The target is an RNA-binding protein from an unclassified Deinococcus, or possibly one domain of it. Its site is formed mainly by two helical stretches and the loops beside them, where hydrophobic side chains lie among polar and charged ones.

Target sequence: AAAAHGFHDPHHVKPGVGEATRVFLRRRPAHLILRGENHPDTLHLLTLARQSGVPVTTQADLPYLAVATIAGGAE

The starting design is a minibinder of 77 residues: SLAGRRLAERVFARMGRNLRAVKEAFPGDPATFRRHVAIMVKAFNDRPPPLPDIVVDEQGFRFTQRDGRLTVELLPQ

The predicted pose of the binder on its target:
């Protein structure tokens, strides 16, 4: 298995409503993936994504209510 | 420190814009807005950045950082 150096991952995956929220508090994520667009615990994330131009996709079988991704770079 | 103060001001300016956006998404529904504010503040406090004790007003919100914890209040308009 390739040893990761942690500096060249083009996407960082931040699963969970809390992690996705913290991404939005500190930066603009690259993508937001939601289990559903109407879940009450993620409506703030959908609103922030639409305000910021962050692409949103819906995936009904997502094991978390929300996942945010970030482009590469330190964080 | 001065660097810590500048960081706190940037963080809370961004958070203020985010909270304002959520507030505008739920006009006339303060309970839903407060619930979402609580989710965002909890997310912040679960893994807080290393900020100094400070009070910052942004976007009609007061951010009070004290003893490693953030509290947020909506200021009167």
């Amino acid at each position: 298995a390739a040893a990761a150096h942690g500096f060249h991952d083009p996407h960082h995956v931040k699963p969970g409503v809390g992690e996705a929220t913290r991404v939005f508090l500190r930066r603009r994520p690259a993508h937001l993936i939601l289990r559903g667009e109407n879940h009450p615990d993620t409506l703030h994330l959908l609103t922030l994504a639409r305000q910021s131009g962050v692409p949103v996709t819906t995936q009904a079988d997502l094991p978390y209510l929300a996942v945010a991704t970030i482009a590469g770079g330190a964080e | 420190s001065l660097a810590g103060r500048r960081l706190a001001e940037r963080v809370f300016a961004r958070m203020g814009r985010n909270l304002r956006a959520v507030k505008e998404a739920f006009p006339g529904d303060p309970a839903t807005f407060r619930r979402h504010v609580a989710i965002m503040v909890k997310a912040f406090n679960d893994r807080p950045p290393p900020l100094p004790d400070i009070v910052v007003d942004e976007q009609g919100f007061r951010f009070t950082q004290r003893d490693g914890r953030l509290t947020v209040e909506l200021l009167p308009q």

All structures and binding changes described here are computed predictions, not laboratory measurements.

In the starting model, the binder's first helix meets target Phe24, Leu25 and Leu48, while its second helix lies against target Gly18, Thr21, Leu25, Leu43 and His44. Binder Arg35 and Arg47 form salt bridges with target Asp41 and Glu19, respectively. Each trial makes one substitution in the parent sequence, meaning the best binder design so far.

Trial 1 is Ala43Leu, in the second helix. The alanine rests against target Gly18 and Thr21, and its backbone hydrogen-bonds to target Arg22. Ala43Leu yields a binder predicted to grip the target far less firmly than the parent sequence, and it is discarded. The variant cannot be placed reliably on the target, so its contacts are unknown. A glycine lets a neighbouring helix come very close, and leucine probably needs more room than this spot offers.

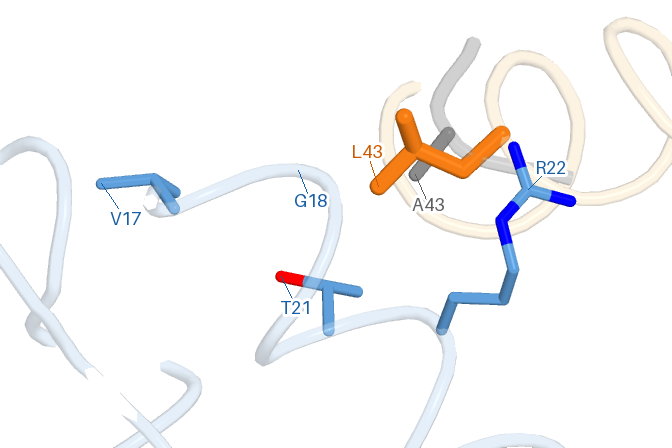
Binder Ala43Leu, with the old side chain in gray, the new one in orange, and target Val17, Gly18, Thr21 and Arg22 in blue. Each close-up shows one of several predicted models, with close polar atoms joined by dashes; the text goes by what most predictions agree on, which may be fewer bonds.

Trial 2, Ala25Leu, changes a first-helix alanine that only grazes target Thr47. In the prediction, it leaves the binder holding the target much less tightly, so the alanine stays. Again no trustworthy bound arrangement emerges. Crowding is a plausible cause, since a light contact need not mean there is space to fill.

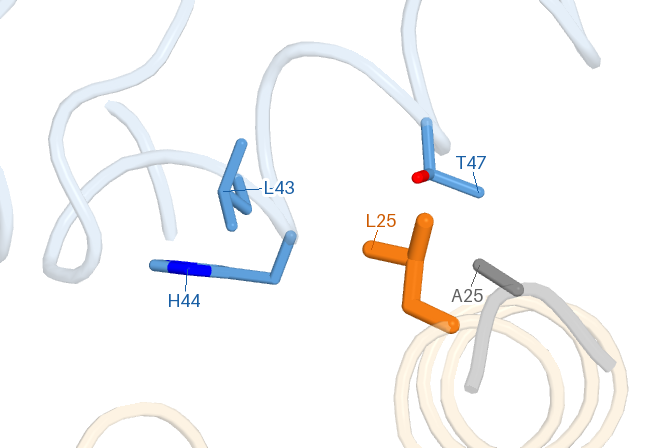
Binder Ala25Leu with target Leu43, His44 and Thr47.

Trial 3 is Met15Phe, at a first-helix position that lies against target Leu25. Versus the parent sequence, this variant is predicted to be the stronger binder, and it becomes the new parent. Phenylalanine touches the same leucine. The gain may come from the quality of that contact, as a rigid ring offers a broad hydrophobic face and has less flexibility to lose on binding than methionine.

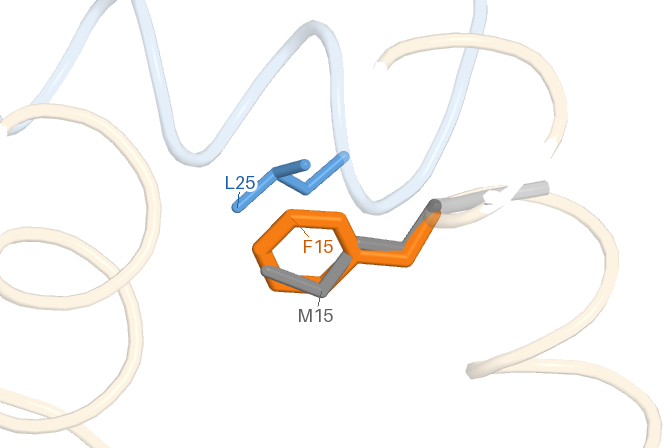
Binder Met15Phe beside target Leu25.

Trial 4, Asn18Leu, replaces a first-helix asparagine that hydrogen-bonds to the backbone of target Phe24 and touches target Leu48. Following this substitution, the binder is expected to bind more tightly, and Leu18 is carried forward. The leucine gives up the hydrogen bond and nestles against both Leu25 and Leu48 of the target. Other contacts shift too: binder His36 trades a hydrogen bond to the backbone of target His44 for one to Thr47, and binder Met40 reaches target Leu48 as binder Val22 leaves it. A nonpolar side chain likely suits this leucine patch better than an amide does.

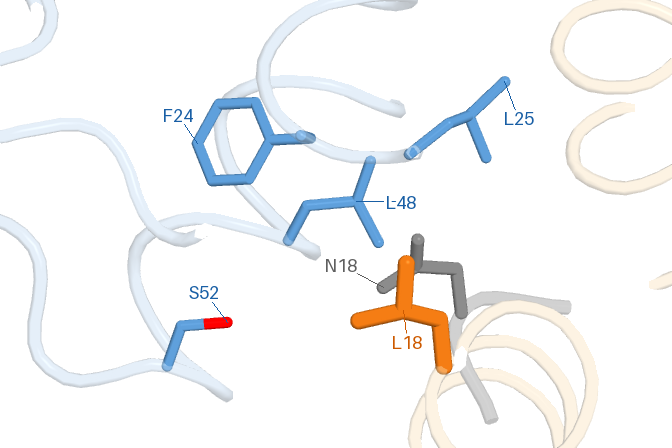
Binder Asn18Leu with target Phe24, Leu25, Leu48 and Ser52.

Trial 5 is Phe44Tyr, which adds a hydroxyl to a second-helix ring resting on target Leu25. It yields a binder modelled to grip about as firmly as the parent sequence, which is retained. Tyrosine keeps the contact, suggesting that the ring does the work and the hydroxyl adds little.

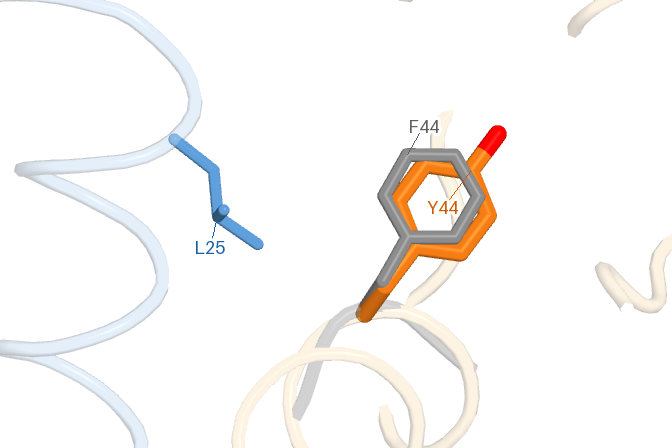
Binder Phe44Tyr beside target Leu25.

Trial 6, Leu18Val, shortens the side chain that meets target Leu25 and Leu48. By prediction, it leaves the binder attached less tightly, so leucine remains. Valine only brushes target Phe24, Leu25 and Leu48, although binder Arg14 and Val22 regain contact with Leu25 and Leu48, respectively. Being hydrophobic is apparently insufficient here without the length to reach the patch.

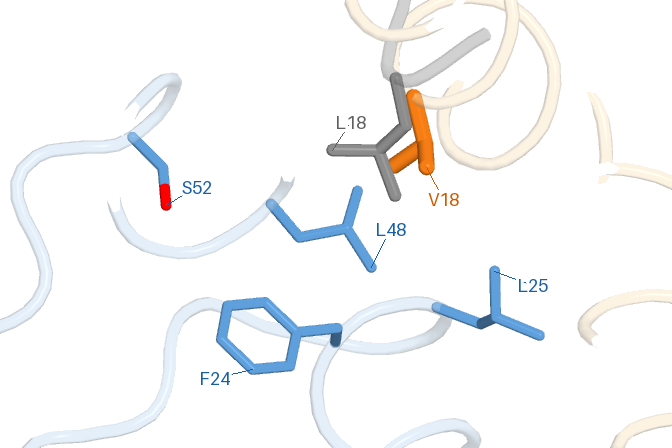
Binder Leu18Val with target Phe24, Leu25, Leu48 and Ser52.

Trial 7 is Thr32Asn, at a second-helix position in glancing contact with target Leu43. Against the parent sequence, the variant is predicted to be the weaker binder and is set aside. Asparagine makes no lasting contact with the target, and binder His36 loses its packing against target Thr47, while binder Val22 gains target Leu48. Threonine may help seat this part of the helix, though so faint a contact does not fully explain the loss.

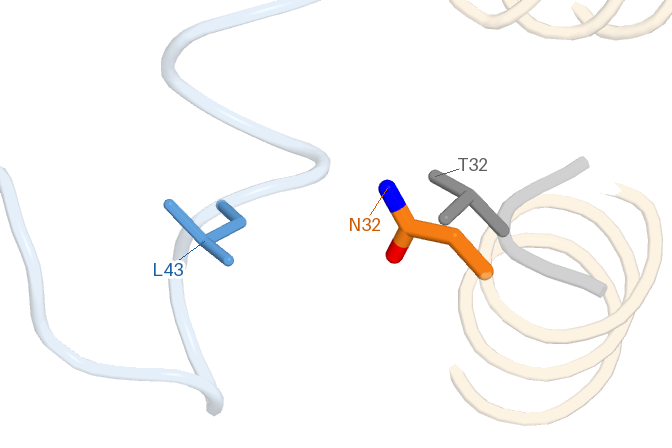
Binder Thr32Asn near target Leu43.

Trial 8, Ala21Arg, changes a first-helix alanine that touches target Gln51. After this substitution, the binder is expected to bind about as tightly as the parent sequence, which stays unchanged. Arginine lies against the same glutamine and forms no salt bridge. The position is probably open enough for a long side chain to extend into solvent.

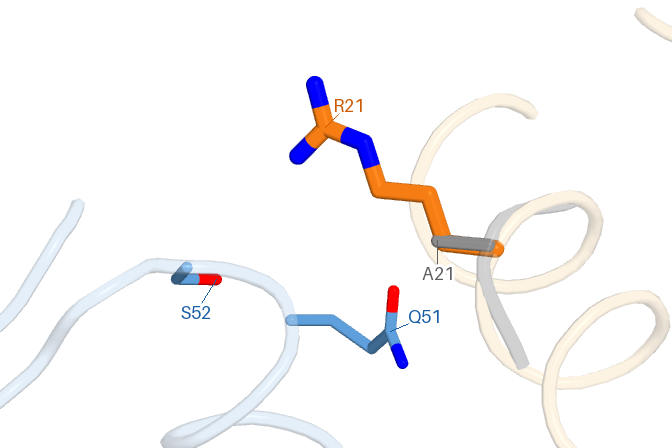
Binder Ala21Arg with target Gln51 and Ser52.

Trial 9 is Asp67Asn, in a binder loop that has no persistent contact with the target. The resulting binder has a computed grip about as firm as the parent's, and the substitution is not adopted. Asparagine also stays clear of the target, so removing this charge presumably matters little to the interface.

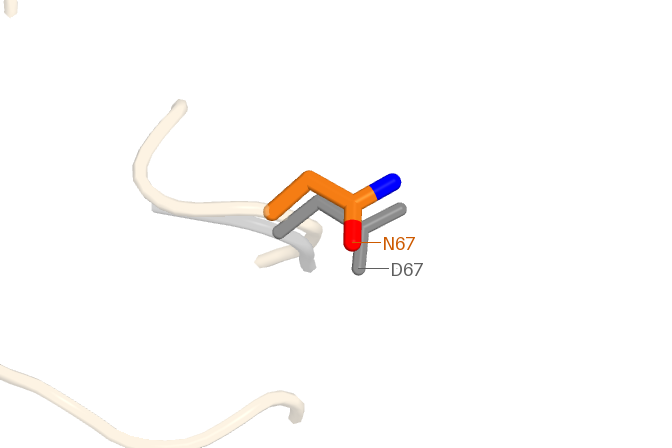
Binder Asp67Asn, with no target residue close enough to be drawn.

Trial 10, Leu18Tyr, puts an aromatic ring in place of the leucine that contacts target Leu25 and Leu48. It is predicted to leave the binder holding on far less tightly, and Leu18 is kept. Tyrosine touches target Phe24, Leu48 and Gln51 and hydrogen-bonds to Ser52, but it loses Leu25. Meanwhile, binder Phe26 and His36 both lose contact with target Thr47. The larger ring seems to shift how the binder sits, a reminder that new contacts do not guarantee a better fit.

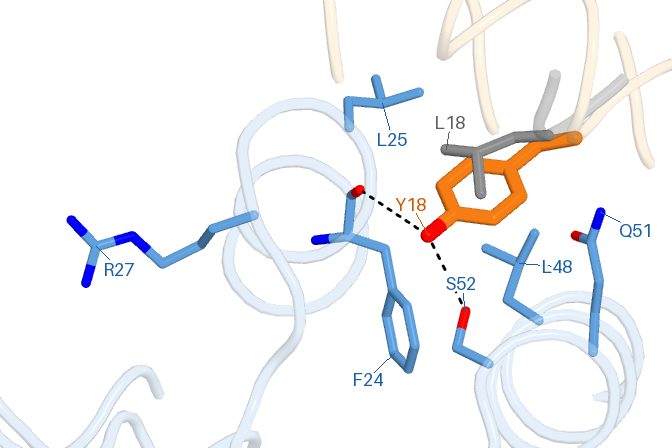
Binder Leu18Tyr with target Phe24, Leu25, Arg27, Leu48, Gln51 and Ser52.

Trial 11 is His36Gln, in the second helix. The histidine lies against target Leu43, His44 and Thr47 and hydrogen-bonds to that threonine. Versus the parent sequence, the His36Gln variant is the stronger binder in the prediction, and it becomes the parent. Glutamine keeps Leu43 and His44, lets go of Thr47 and hydrogen-bonds to the His44 backbone. Binder Val22 now meets target His44 and Leu48, and binder Ala25 meets Thr47, while binder Phe26 and Met40 lose Thr47 and Leu48, respectively. Either the new hydrogen bond or the removal of a bulky ring could be responsible.

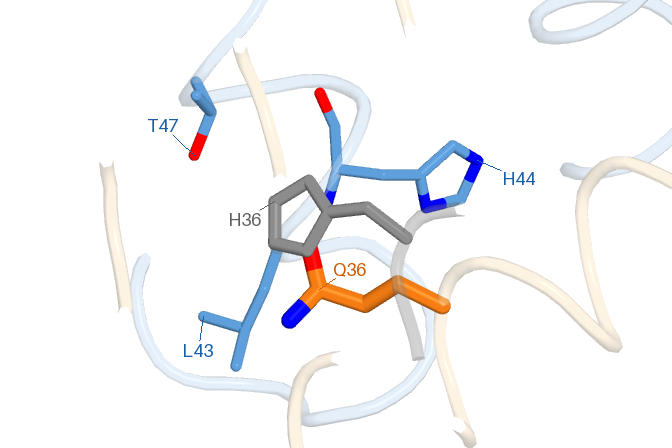
Binder His36Gln with target Leu43, His44 and Thr47.

Trial 12, Gln36Met, replaces that glutamine, which touches target Leu43 and bonds to the His44 backbone, with a nonpolar residue of similar length. Following the change, the binder is expected to bind about as tightly as before, so Gln36 stays. Methionine contacts Leu43 and His44 without the hydrogen bond, and nearby contacts rearrange, including a new bond from the backbone of binder Ala21 to target Gln51. The glutamine's hydrogen bond therefore looks dispensable.

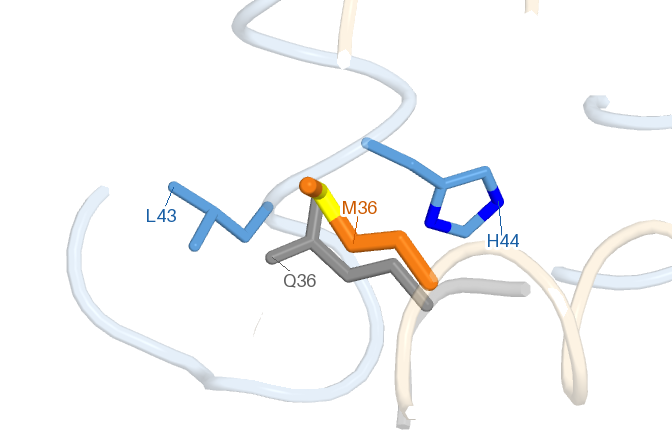
Binder Gln36Met with target Leu43 and His44.

Trial 13 is Met40Gln, at a second-helix position set against target Thr21 and His44. It yields a binder predicted to grip less firmly than the parent sequence, and methionine is retained. Glutamine touches the same residues, and binder Leu18 gains target Phe24, so lost contacts do not explain the result. A likely cost is burying a polar amide without a hydrogen-bond partner to replace water.

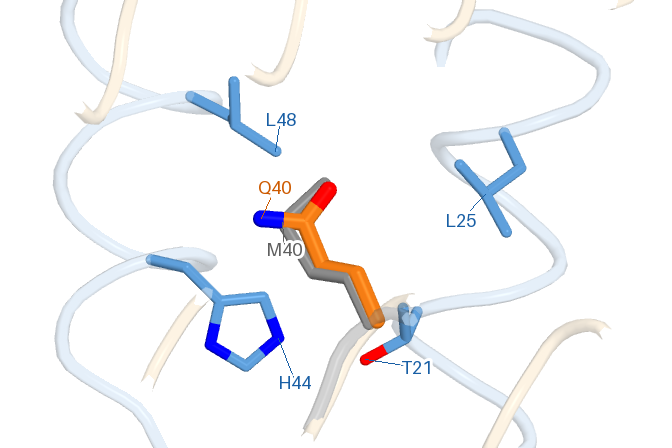
Binder Met40Gln with target Thr21, Leu25, His44 and Leu48.

Trial 14, Arg35Lys, changes a second-helix arginine that leans on target Pro40 and forms a salt bridge with Asp41. As modelled, it leaves binding about as tight as it was, and the parent keeps arginine. Lysine preserves the charge but makes no stable contact with the target. The salt bridge may contribute little, as is common where water competes for charged groups.

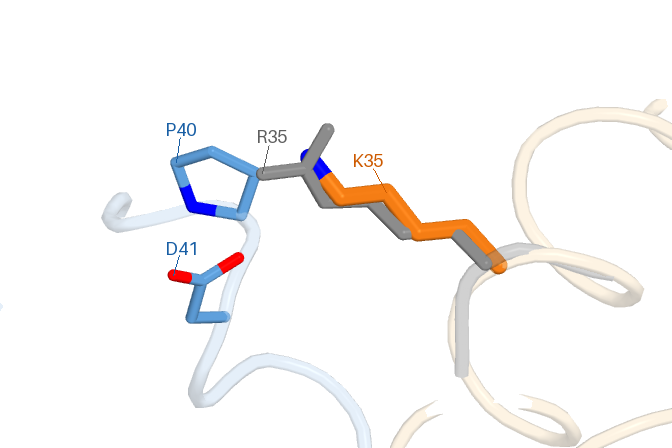
Binder Arg35Lys with target Pro40 and Asp41.

Trial 15 is Gln36Asp, which places a short acidic side chain where glutamine contacts target Leu43 and His44 and bonds to the latter's backbone. Compared with the parent sequence, the variant is predicted to be a roughly equal binder, and it is not carried forward. Aspartate touches only His44, while binder Val22 and Ala25 lose target His44 and Thr47, respectively. Since glutamine, methionine and aspartate fare alike, the earlier gain at this position probably owes more to removing histidine than to any particular new interaction.

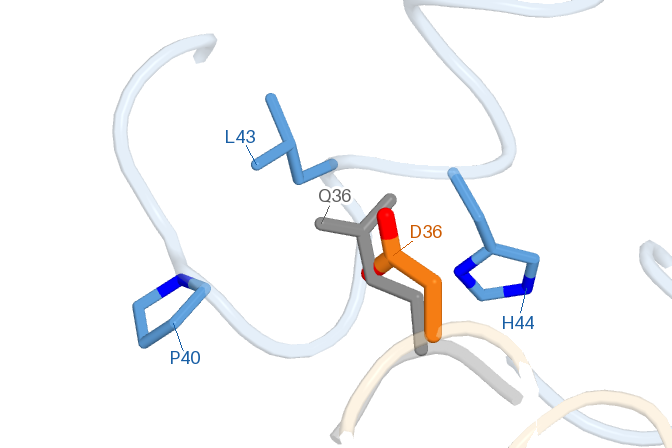
Binder Gln36Asp with target Pro40, Leu43 and His44.

Trial 16, Ala21Asn, alters a first-helix alanine that in the current parent only skims target Thr47, Leu48 and Gln51. With this substitution, the binder is expected to bind about as tightly as the parent sequence, so alanine remains. Asparagine rests against Gln51 and hydrogen-bonds to it through the backbone. As with arginine here, contact at the apparent rim of the site seems to count for little.

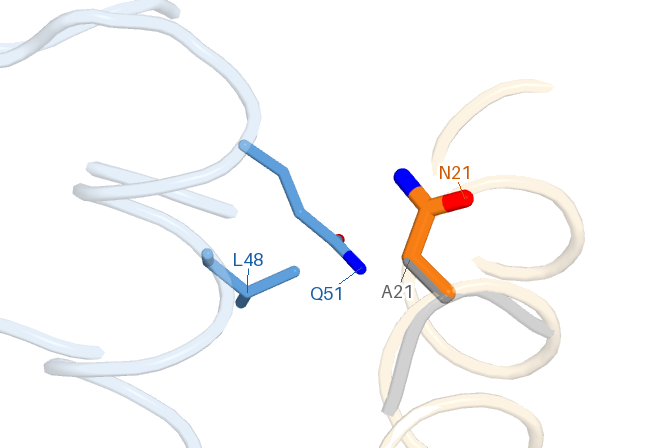
Binder Ala21Asn with target Leu48 and Gln51.

Trial 17 is Val22Ile, at a first-helix position touching target His44 and Leu48. It yields a binder whose predicted grip is about as firm as the parent's, and valine is kept. Isoleucine holds on to Leu48 but loses His44. Binder Phe26 replaces binder Ala25 against target Thr47, and binder Met40 gains target Leu25 and Leu48. The interface appears to absorb the extra carbon by exchanging contacts of similar value.

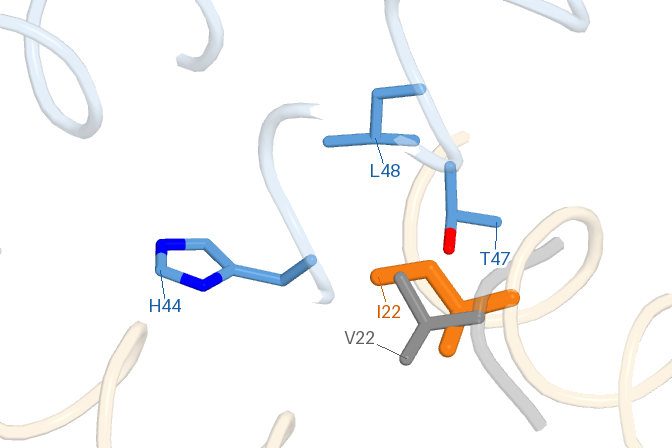
Binder Val22Ile with target His44, Thr47 and Leu48.

The best design overall is Met15Phe + Asn18Leu + His36Gln. It is predicted to bind far better than the starting design, and its interface is modelled with confidence.

Final sequence: SLAGRRLAERVFARFGRLLRAVKEAFPGDPATFRRQVAIMVKAFNDRPPPLPDIVVDEQGFRFTQRDGRLTVELLPQ

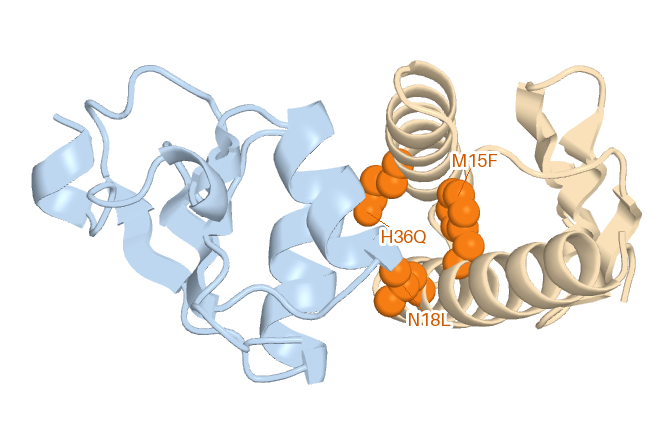
The whole final complex, with the target in pale blue, the binder in pale orange, and the substituted side chains Phe15, Leu18 and Gln36 as orange spheres.

Against this target, the predictions favor well-fitted hydrophobic side chains over target Leu25 and Leu48. Binder position 15 does better with phenylalanine than methionine, and position 44 accepts either phenylalanine or tyrosine. Position 18 is more selective: leucine is preferred to polar asparagine, shorter valine and larger tyrosine. Beside target Thr21 and His44, binder position 40 favors methionine over glutamine, whereas position 36 accepts glutamine, methionine or aspartate and does less well with histidine.

Around this core, binder Arg14 hydrogen-bonds to the backbone of target Phe24, Leu25 and Arg27, and binder Arg47 pairs with target Glu19, although neither arginine is tested by substitution. The changes tried at binder positions 21, 22, 35 and 67 make little difference. The predictions favor keeping threonine over asparagine at binder position 32, and they argue strongly against the bulk of leucine at binder positions 25 and 43, where alanine probably lets the helices lie close to the target.